# Shaping a minibinder against a DUF3299 domain-containing protein

The target, a DUF3299 domain-containing protein from a Flavobacteriales bacterium: MTKYLIIFLFLFTKTAIAQEEIDWNTLSDVEFTDVYMEEVDEYFLYPHFGPTIRQLAGKKVKIRGFVLAIDPTENYYILSKGPFSSCFFCGVGGPETIVELEMKSSKEVFIMDEVATITGILKLNSDDIYQCNYILQDAEVYLRE

The starting minibinder, 70 residues long: PSLEEQALETIDSIEDSELVIDDTSQLIEAAAGTMRNAALSIKQHRDRHIEKVPEKRERLADLLEAIAKQ

Predicted starting complex, target first:
């Protein structure tokens, strides 16, 4: 009986580790090179993801940041290290400082610069120039501040 | 919904689109080099709303005309 209790406790502890809490330092485990994209006649920052962030790909994580409400009418939000006026698009930091949110539900409505912790499945994107390099899939609100 | 409610909803929809156009335009204008990853999507969102605002204003005009005929 005691050996089955130990095995059960071991399995129970495995299930208790369901989400990885990560921060912007973790997301900085990436280097960029300029790559010319013929289809749009532009240079893009191509990501070379490091070993730490690659191990997190496909896992459920949570990240705290400023929600950029780019197009709330189409449920299009970007989670940012800095607020709207000091974000990547305004020339502050690199592409590692933004995370595209694929919200699981359209019921969550954010206002610009709302601070929230968002949970979702981390996807690393190097192939689609229309999306951020970091994406949270099936994203949900963990905490609103 | 009543014609008055539809007109108010159309006004709100126009205001929502104008806010998206403002915010996306600020991002596009502010940063040399931000036309990289995701910036094309931001531009697409702006352009869709620019295209839709005249259609929404035409609908609003039609609703206001119908209200005046009640």
């Amino acid at each position: 009986m005691t050996k089955y209790l130990i095995i059960f406790l071991f399995l129970f502890t495995k299930t208790a580790i369901a989400q990885e809490e990560i921060d912007w330092n973790t997301l900085s485990d990436v280097e960029f090179t300029d790559v010319y994209m013929e289809e749009v006649d532009e240079y893009f920052l191509y990501p070379h993801f490091g070993p730490t962030i690659r191990q997190l790909a496909g896992k459920k994580v949570k990240i705290r940041g400023f929600v950029l409400a780019i197009d709330p009418t189409e449920n299009y939000y970007i989670l940012s290290k800095g607020p709207f006026s000091s974000c990547f698009f305004c020339g502050v930091g690199g592409p590692e400082t933004i995370v595209e949110l694929e919200m699981k539900s359209s019921k969550e409505v954010f206002i610009m610069d709302e601070v929230a912790t968002i949970t979702g499945i981390l996807k690393l994107n190097s192939d689609d120039i229309y999306q951020c390099n970091y994406i949270l899939q099936d994203a949900e609100v963990y905490l609103r501040e | 919904p009543s014609l008055e409610e539809q007109a108010l909803e159309t006004i709100d929809s126009i205001e929502d689109s104008e806010l998206v156009i403002d915010d996306t335009s600020q991002l596009i204008e502010a940063a040399a080099g931000t036309m990289r990853n995701a910036a094309l999507s931001i531009k697409q969102h702006r352009d869709r709303h620019i295209e839709k605002v005249p259609e929404k204003r035409e609908r609003l005009a039609d609703l206001l005309e119908a209200i005046a005929k009640q």

The binder's first helix lies against target Phe84, Phe89 and Met112, and its second meets target Ile129 and Tyr130. Both reach a polar patch made up of target Asp71, Thr73, Glu74 and Tyr76. All structures and binding effects here are computed estimates, plausible perhaps, but unmeasured.

## The helices and the polar patch

Binder Asp23 rests on target Phe84 and Met112, while binder loop residue Thr34 has no steady partner. Would dropping Asp23→Leu/Thr34→Met from the panel mean missing a better binder? No, predicted binding declines sharply. No reliable placement emerges to show which substitution is responsible.

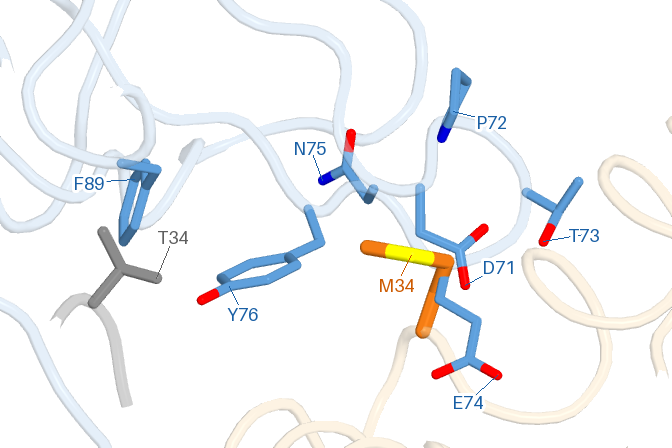
Thr34→Met overlaid on the earlier pose near target Asp71, Tyr76 and Phe89, with the old side chain gray, the new one orange and target residues blue. In every panel, a dashed line is a polar contact in that particular model; the description keeps to bonds found in a majority of the models.

Binder Ser41, in the second helix, hydrogen-bonds to target Tyr76. Does Ser41→Lys make this a weaker binder? Yes, much weaker in the prediction, with no dependable pose. Lysine is probably too long to replace a hydroxyl so close to the target.

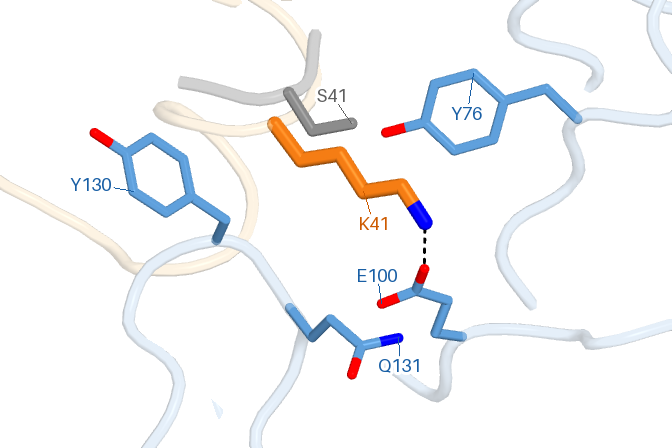
Ser41→Lys beside target Tyr76, Tyr130 and Gln131.

Binder His49 hydrogen-bonds to target Asp71 and Thr73. Does His49→Gln reduce binding? Yes, computed binding falls steeply and the docking becomes uncertain. Glutamine can also hydrogen-bond, so the ring's shape may matter.

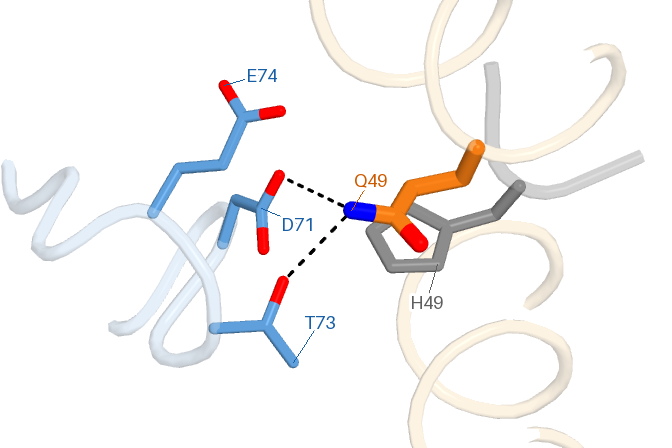
His49→Gln with target Asp71, Thr73 and Glu74.

Binder Val20 touches target Asp71, while binder His45 hydrogen-bonds to target Asp71 and Glu74 and leans on Tyr76. I'm tempted to drop Val20→Ile/His45→Tyr. Would I miss a better binder? No, expected binding is far poorer, with no settled arrangement. Either larger side chain could crowd the patch.

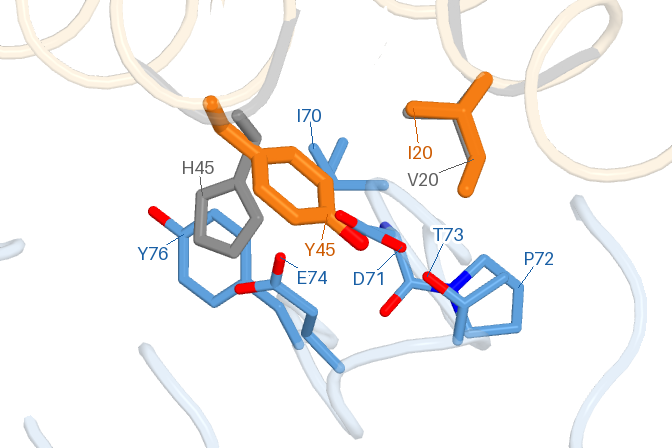
Val20→Ile/His45→Tyr overlaid on the earlier pose near target Asp71, Glu74 and Tyr76.

Binder Asp23 holds a charge against hydrophobic target Phe84 and Met112. Does Asp23→Leu alone make a weaker binder? Yes, it is predicted to be far weaker and cannot be placed reliably. Hydrophobicity alone is apparently insufficient, and leucine's shape may fit poorly.

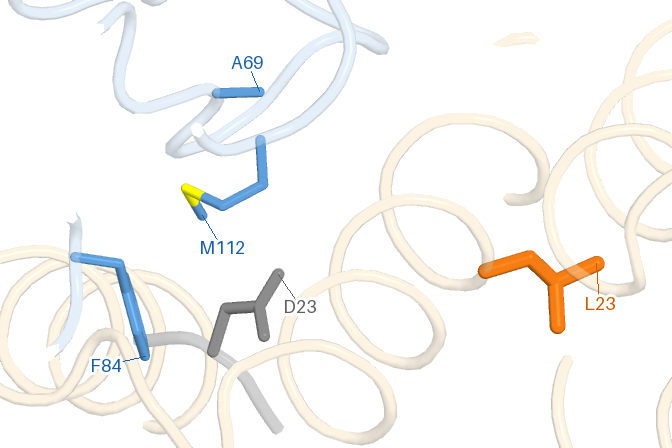
Asp23→Leu overlaid on the earlier pose beside target Ala69, Phe84 and Met112.

## The target's aromatic loops

Binder Thr24 grazes target Ile70. Binder Ala38 shares a backbone hydrogen bond with target Ile129 and touches Gln131 and Cys132. Does Thr24→Leu/Ala38→Asn reduce binding? Yes, modelled binding drops. Leu24 settles against target Ile70, but Asn38 trades alanine's partners for target Phe88, and binder Asp23 and Gln26 leave target Phe84. The losses seem to outweigh the gains.

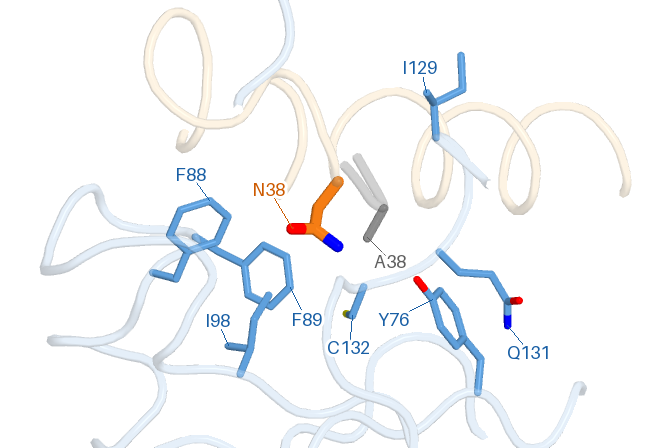
Ala38→Asn among target Phe88, Ile129, Gln131 and Cys132.

Binder Leu40 lies on target Ile129 and Tyr130, and binder His45 bonds to the polar patch. Would skipping Leu40→Tyr/His45→Val cost us a better binder? No, predicted binding declines greatly, leaving no clear pose. Valine's side chain cannot hydrogen-bond and tyrosine may be too bulky, but their effects are not separated.

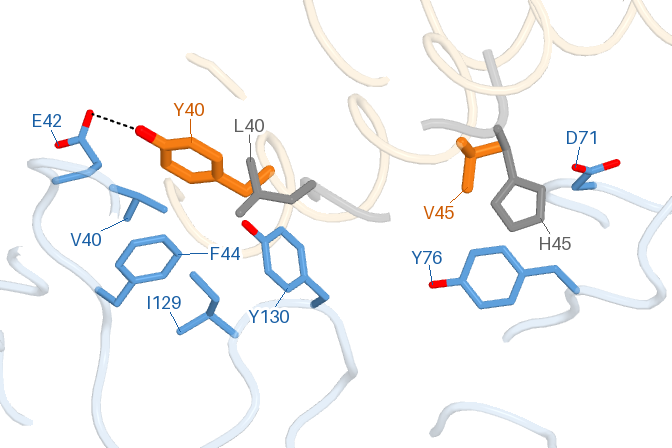
Leu40→Tyr/His45→Val with target Asp71, Tyr76, Ile129 and Tyr130.

Binder Leu27, in the first helix, contacts target Phe84 and Phe89. Does Leu27→Val weaken the binder? Yes, severely, according to the prediction. Valine still touches both rings, and binder Lys52 gains a salt bridge to target Glu74, but binder Asp23 loses target Phe84 and binder Ala38 loses target Gln131. These modest changes hardly explain so large a decline.

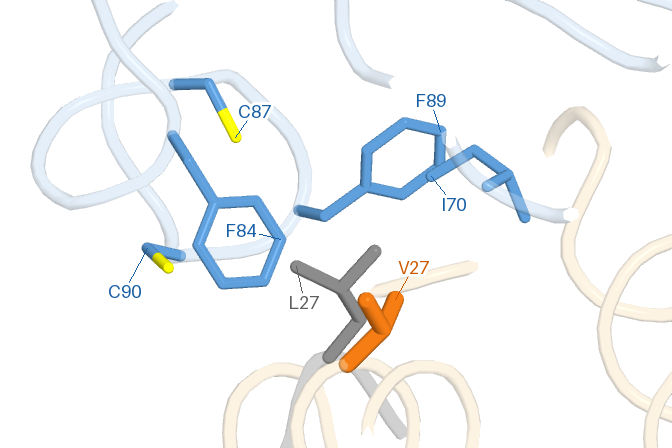
Leu27→Val beside target Phe84 and Phe89.

Leu40→Ala trims the binder side chain covering target Ile129 and Tyr130. Does it reduce binding? Yes, computed binding drops heavily, and no convincing complex forms. Leucine's nonpolar reach probably helps anchor the second helix.

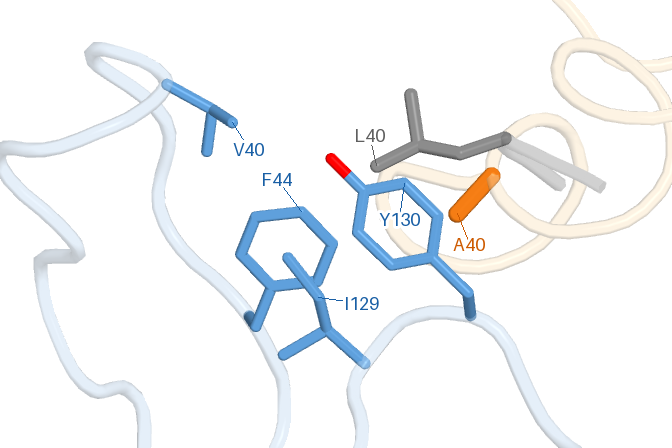
Leu40→Ala with target Phe44, Ile129 and Tyr130.

## The binder's loop and the helices beside it

Binder Thr34 lacks a stable contact, while binder Arg36 forms a salt bridge with target Asp34 and touches target Leu45. Would leaving out Thr34→Tyr/Arg36→Trp mean missing a better binder? No, expected binding declines. Tyr34 hydrogen-bonds to the backbone of target Phe89 and Gly91, and Trp36 meets target Glu42 and Phe44. However, the binder shifts and its Asp23 leaves target Phe84 and Met112, which, with the lost salt bridge, may offset those gains.

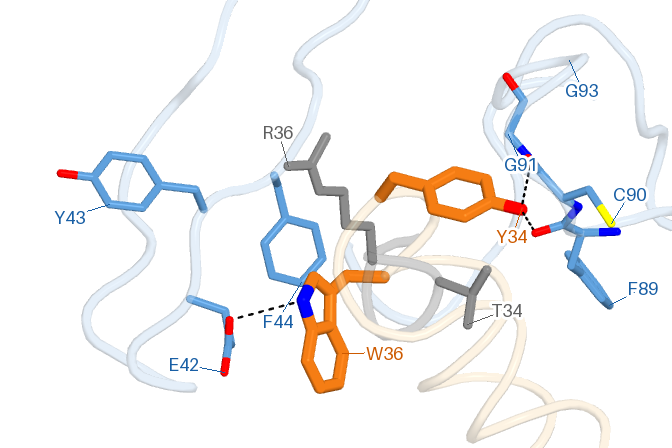
Thr34→Tyr/Arg36→Trp near target Glu42, Phe44, Phe89 and Gly91.

Arg36→Ile removes the binder charge that pairs with target Asp34. Does it make a weaker binder? Yes, weaker as modelled. Ile36 meets target Phe44, but the pose shifts and binder Asp23 and Gln26 lose target Phe84. A nonpolar contact here apparently cannot repay those losses by itself.

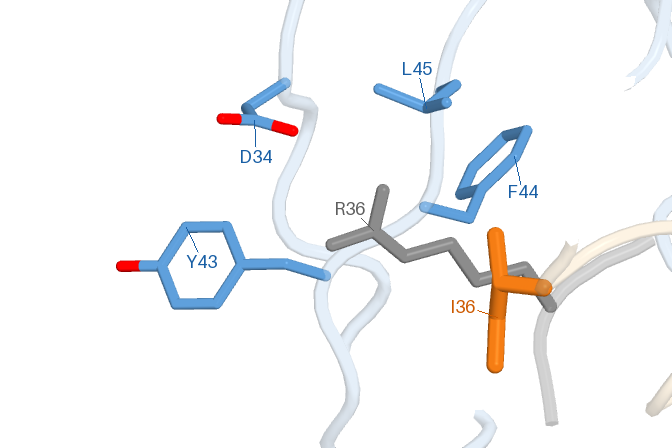
Arg36→Ile with target Asp34, Phe44 and Leu45.

Binder Ala38 sits against the backbone of target Ile129, and binder Arg48 forms a salt bridge with target Glu74. Does Ala38→Leu/Arg48→Tyr reduce binding? Yes, predicted binding falls a long way, and the placement is unresolved. Crowding, the lost charge pair or both could be responsible.

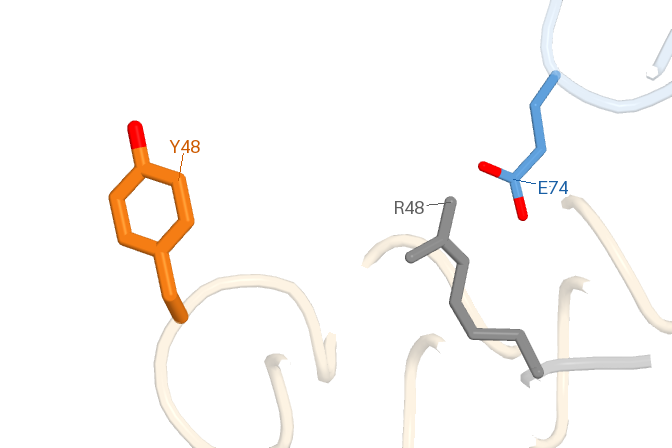
Arg48→Tyr overlaid on the earlier pose beside target Glu74.

Binder Gln44 rests on target Tyr130, and binder His45 bonds to target Asp71 and Glu74. Would dropping Gln44→Val/His45→Trp forfeit a better binder? No, computed binding is much worse, without a trustworthy pose. Tryptophan may overfill the polar patch, though valine could contribute.

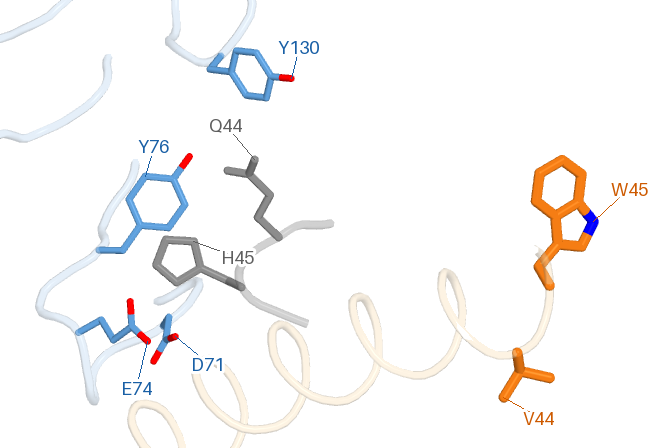
Gln44→Val/His45→Trp overlaid on the earlier pose near target Asp71, Glu74 and Tyr130.

Binder Leu27 touches target Phe84 and Phe89, and binder Leu40 covers target Ile129 and Tyr130. Does Leu27→Val/Leu40→Asn weaken the binder? Yes, it is predicted to be much weaker, with no definite docking. This fits the earlier cost of shortening either leucine.

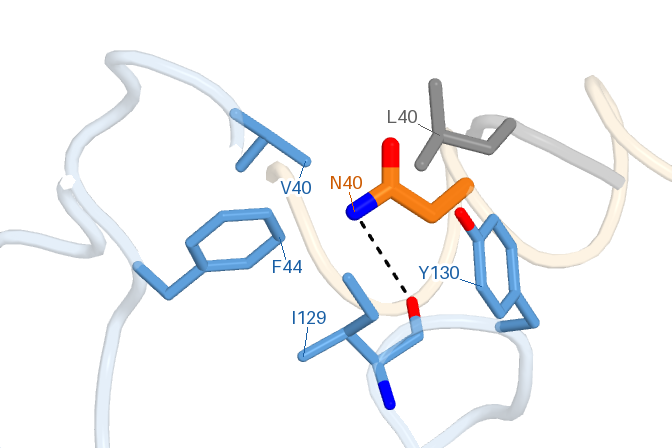
Leu40→Asn with target Phe44, Ile129 and Tyr130.

Binder Ala31, in the first helix, touches target Phe89, and binder Arg36 pairs with target Asp34. Does Ala31→Trp/Arg36→Val reduce binding? No, it increases predicted binding, and this variant replaces the starting design as the running best. In a shifted pose, Trp31 reaches target strand residues Leu68, Ile78 and Ile98, Val36 meets target Glu42 and Phe44, and binder Met35 gains target Gly94 and Ile98. Burying a large ring on hydrophobic strands plausibly outweighs the lost salt bridge, although neither substitution is tested alone.

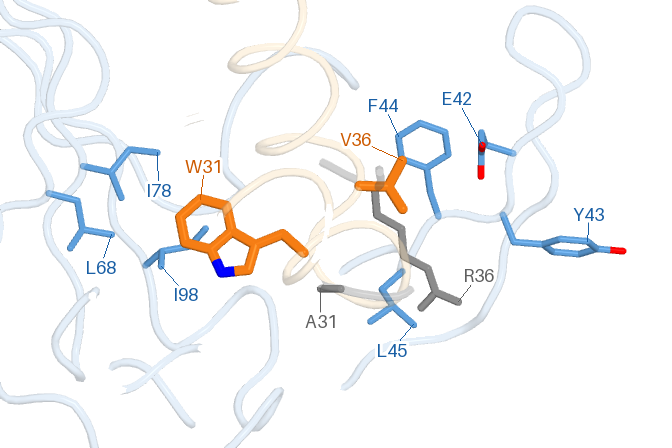
Ala31→Trp/Arg36→Val among target Phe44, Leu68, Ile78 and Ile98.

## Along target Ala69 to Glu74

Binder Thr24 still only brushes target Ile70. I'm tempted to drop Thr24→Ser. Would I miss a better binder? Yes, keep it: it is expected to bind better and becomes the running best. Serine brushes Ile70 just as lightly, so the contacts do not explain the gain.

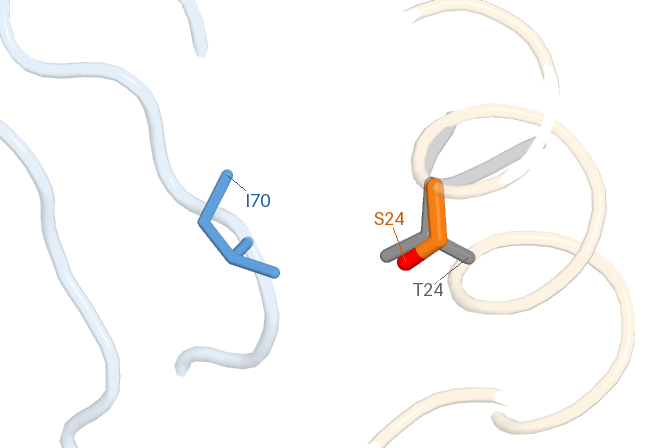
Thr24→Ser beside target Ile70.

Binder Asp16 now grazes target Thr73, and binder Leu19 has no steady partner. Binder Asp23 touches target Phe84 and Met112, and binder His45 bonds to target Asp71. Does Asp16→Glu/Leu19→Tyr/Asp23→Val/His45→Asn make a weaker binder? No, a stronger one in the prediction, and all four carry forward.

Glu16 rests on target Thr73, while Tyr19 hydrogen-bonds to the backbone of target Ala69 and lies against Pro72. Val23 keeps aspartate's hydrophobic partners without the charge, and Asn45 preserves the bond to target Asp71. Added reach and better-matched chemistry may both help, but no single substitution can take the credit.

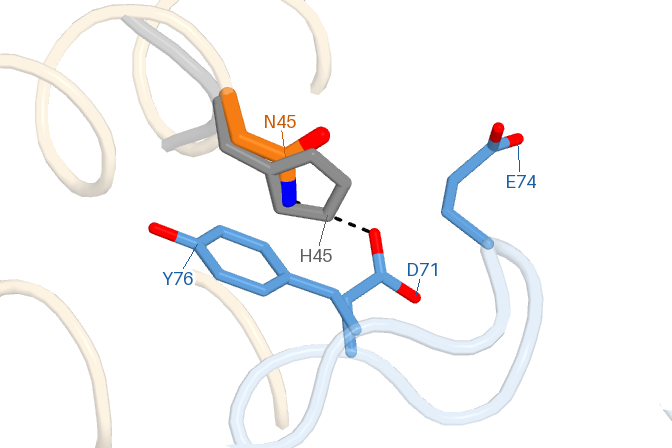
His45→Asn with target Asp71, Glu74 and Tyr76.

Binder Tyr19 engages target Ala69 and Pro72, and binder Val20 touches target Asp71. Does Tyr19→Arg/Val20→Ile reduce binding? Yes, modelled binding falls sharply, so the running best stands. Arg19 finds no lasting partner, while Ile20 still touches target Asp71. Losing tyrosine's contacts is a likely cause, though isoleucine also appears in an earlier unfavorable pair.

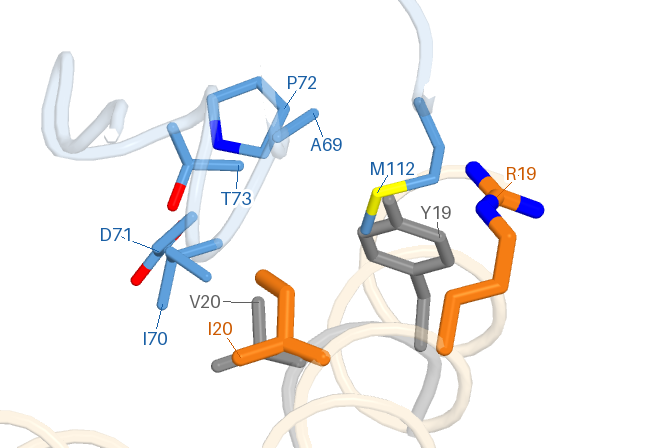
Tyr19→Arg/Val20→Ile near target Ala69, Asp71 and Pro72.

## The whole interface

The best design overall carries Asp16→Glu/Leu19→Tyr/Asp23→Val/Thr24→Ser/Ala31→Trp/Arg36→Val/His45→Asn. It is predicted to bind far better than the start, with a confidently modelled interface.

Its sequence: PSLEEQALETIDSIEESEYVIDVSSQLIEAWAGTMVNAALSIKQNRDRHIEKVPEKRERLADLLEAIAKQ

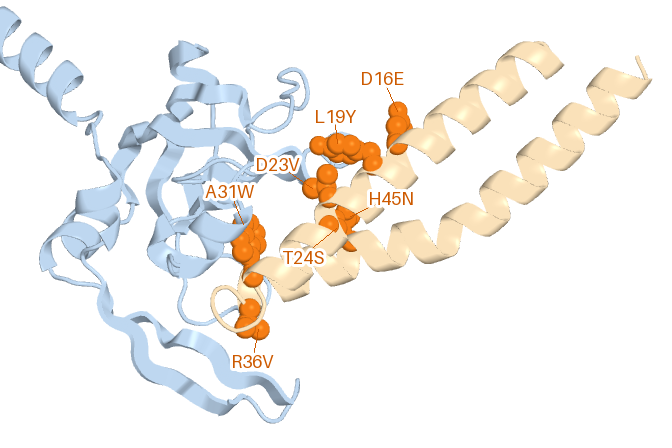
The final complex, with the target pale blue, the binder pale orange and side chains that differ from the start as orange spheres.

The predictions favor a hydrophobic center: binder Leu27 on target Phe84, binder Leu40 on target Phe44 and Tyr130, and binder Trp31 on the target's strands, accompanied by Val36. At the polar patch, they favor a small hydroxyl at binder position 41 for target Tyr76, and hydrogen bonds from binder Asn45 and His49 to target Asp71, with binder Arg48 pairing with target Asp71 and Glu74. Binder Glu16, Tyr19, Val23 and Asn45 are supported as a group from one step, and Ser24 on its own.

In the binder, the predictions argue against shortening Leu27 or Leu40, and against leucine at 23, lysine at 41, glutamine at 49 or isoleucine alone at 36. Aromatic or nonpolar replacements for His45 also fare poorly, though they are tried only alongside other substitutions.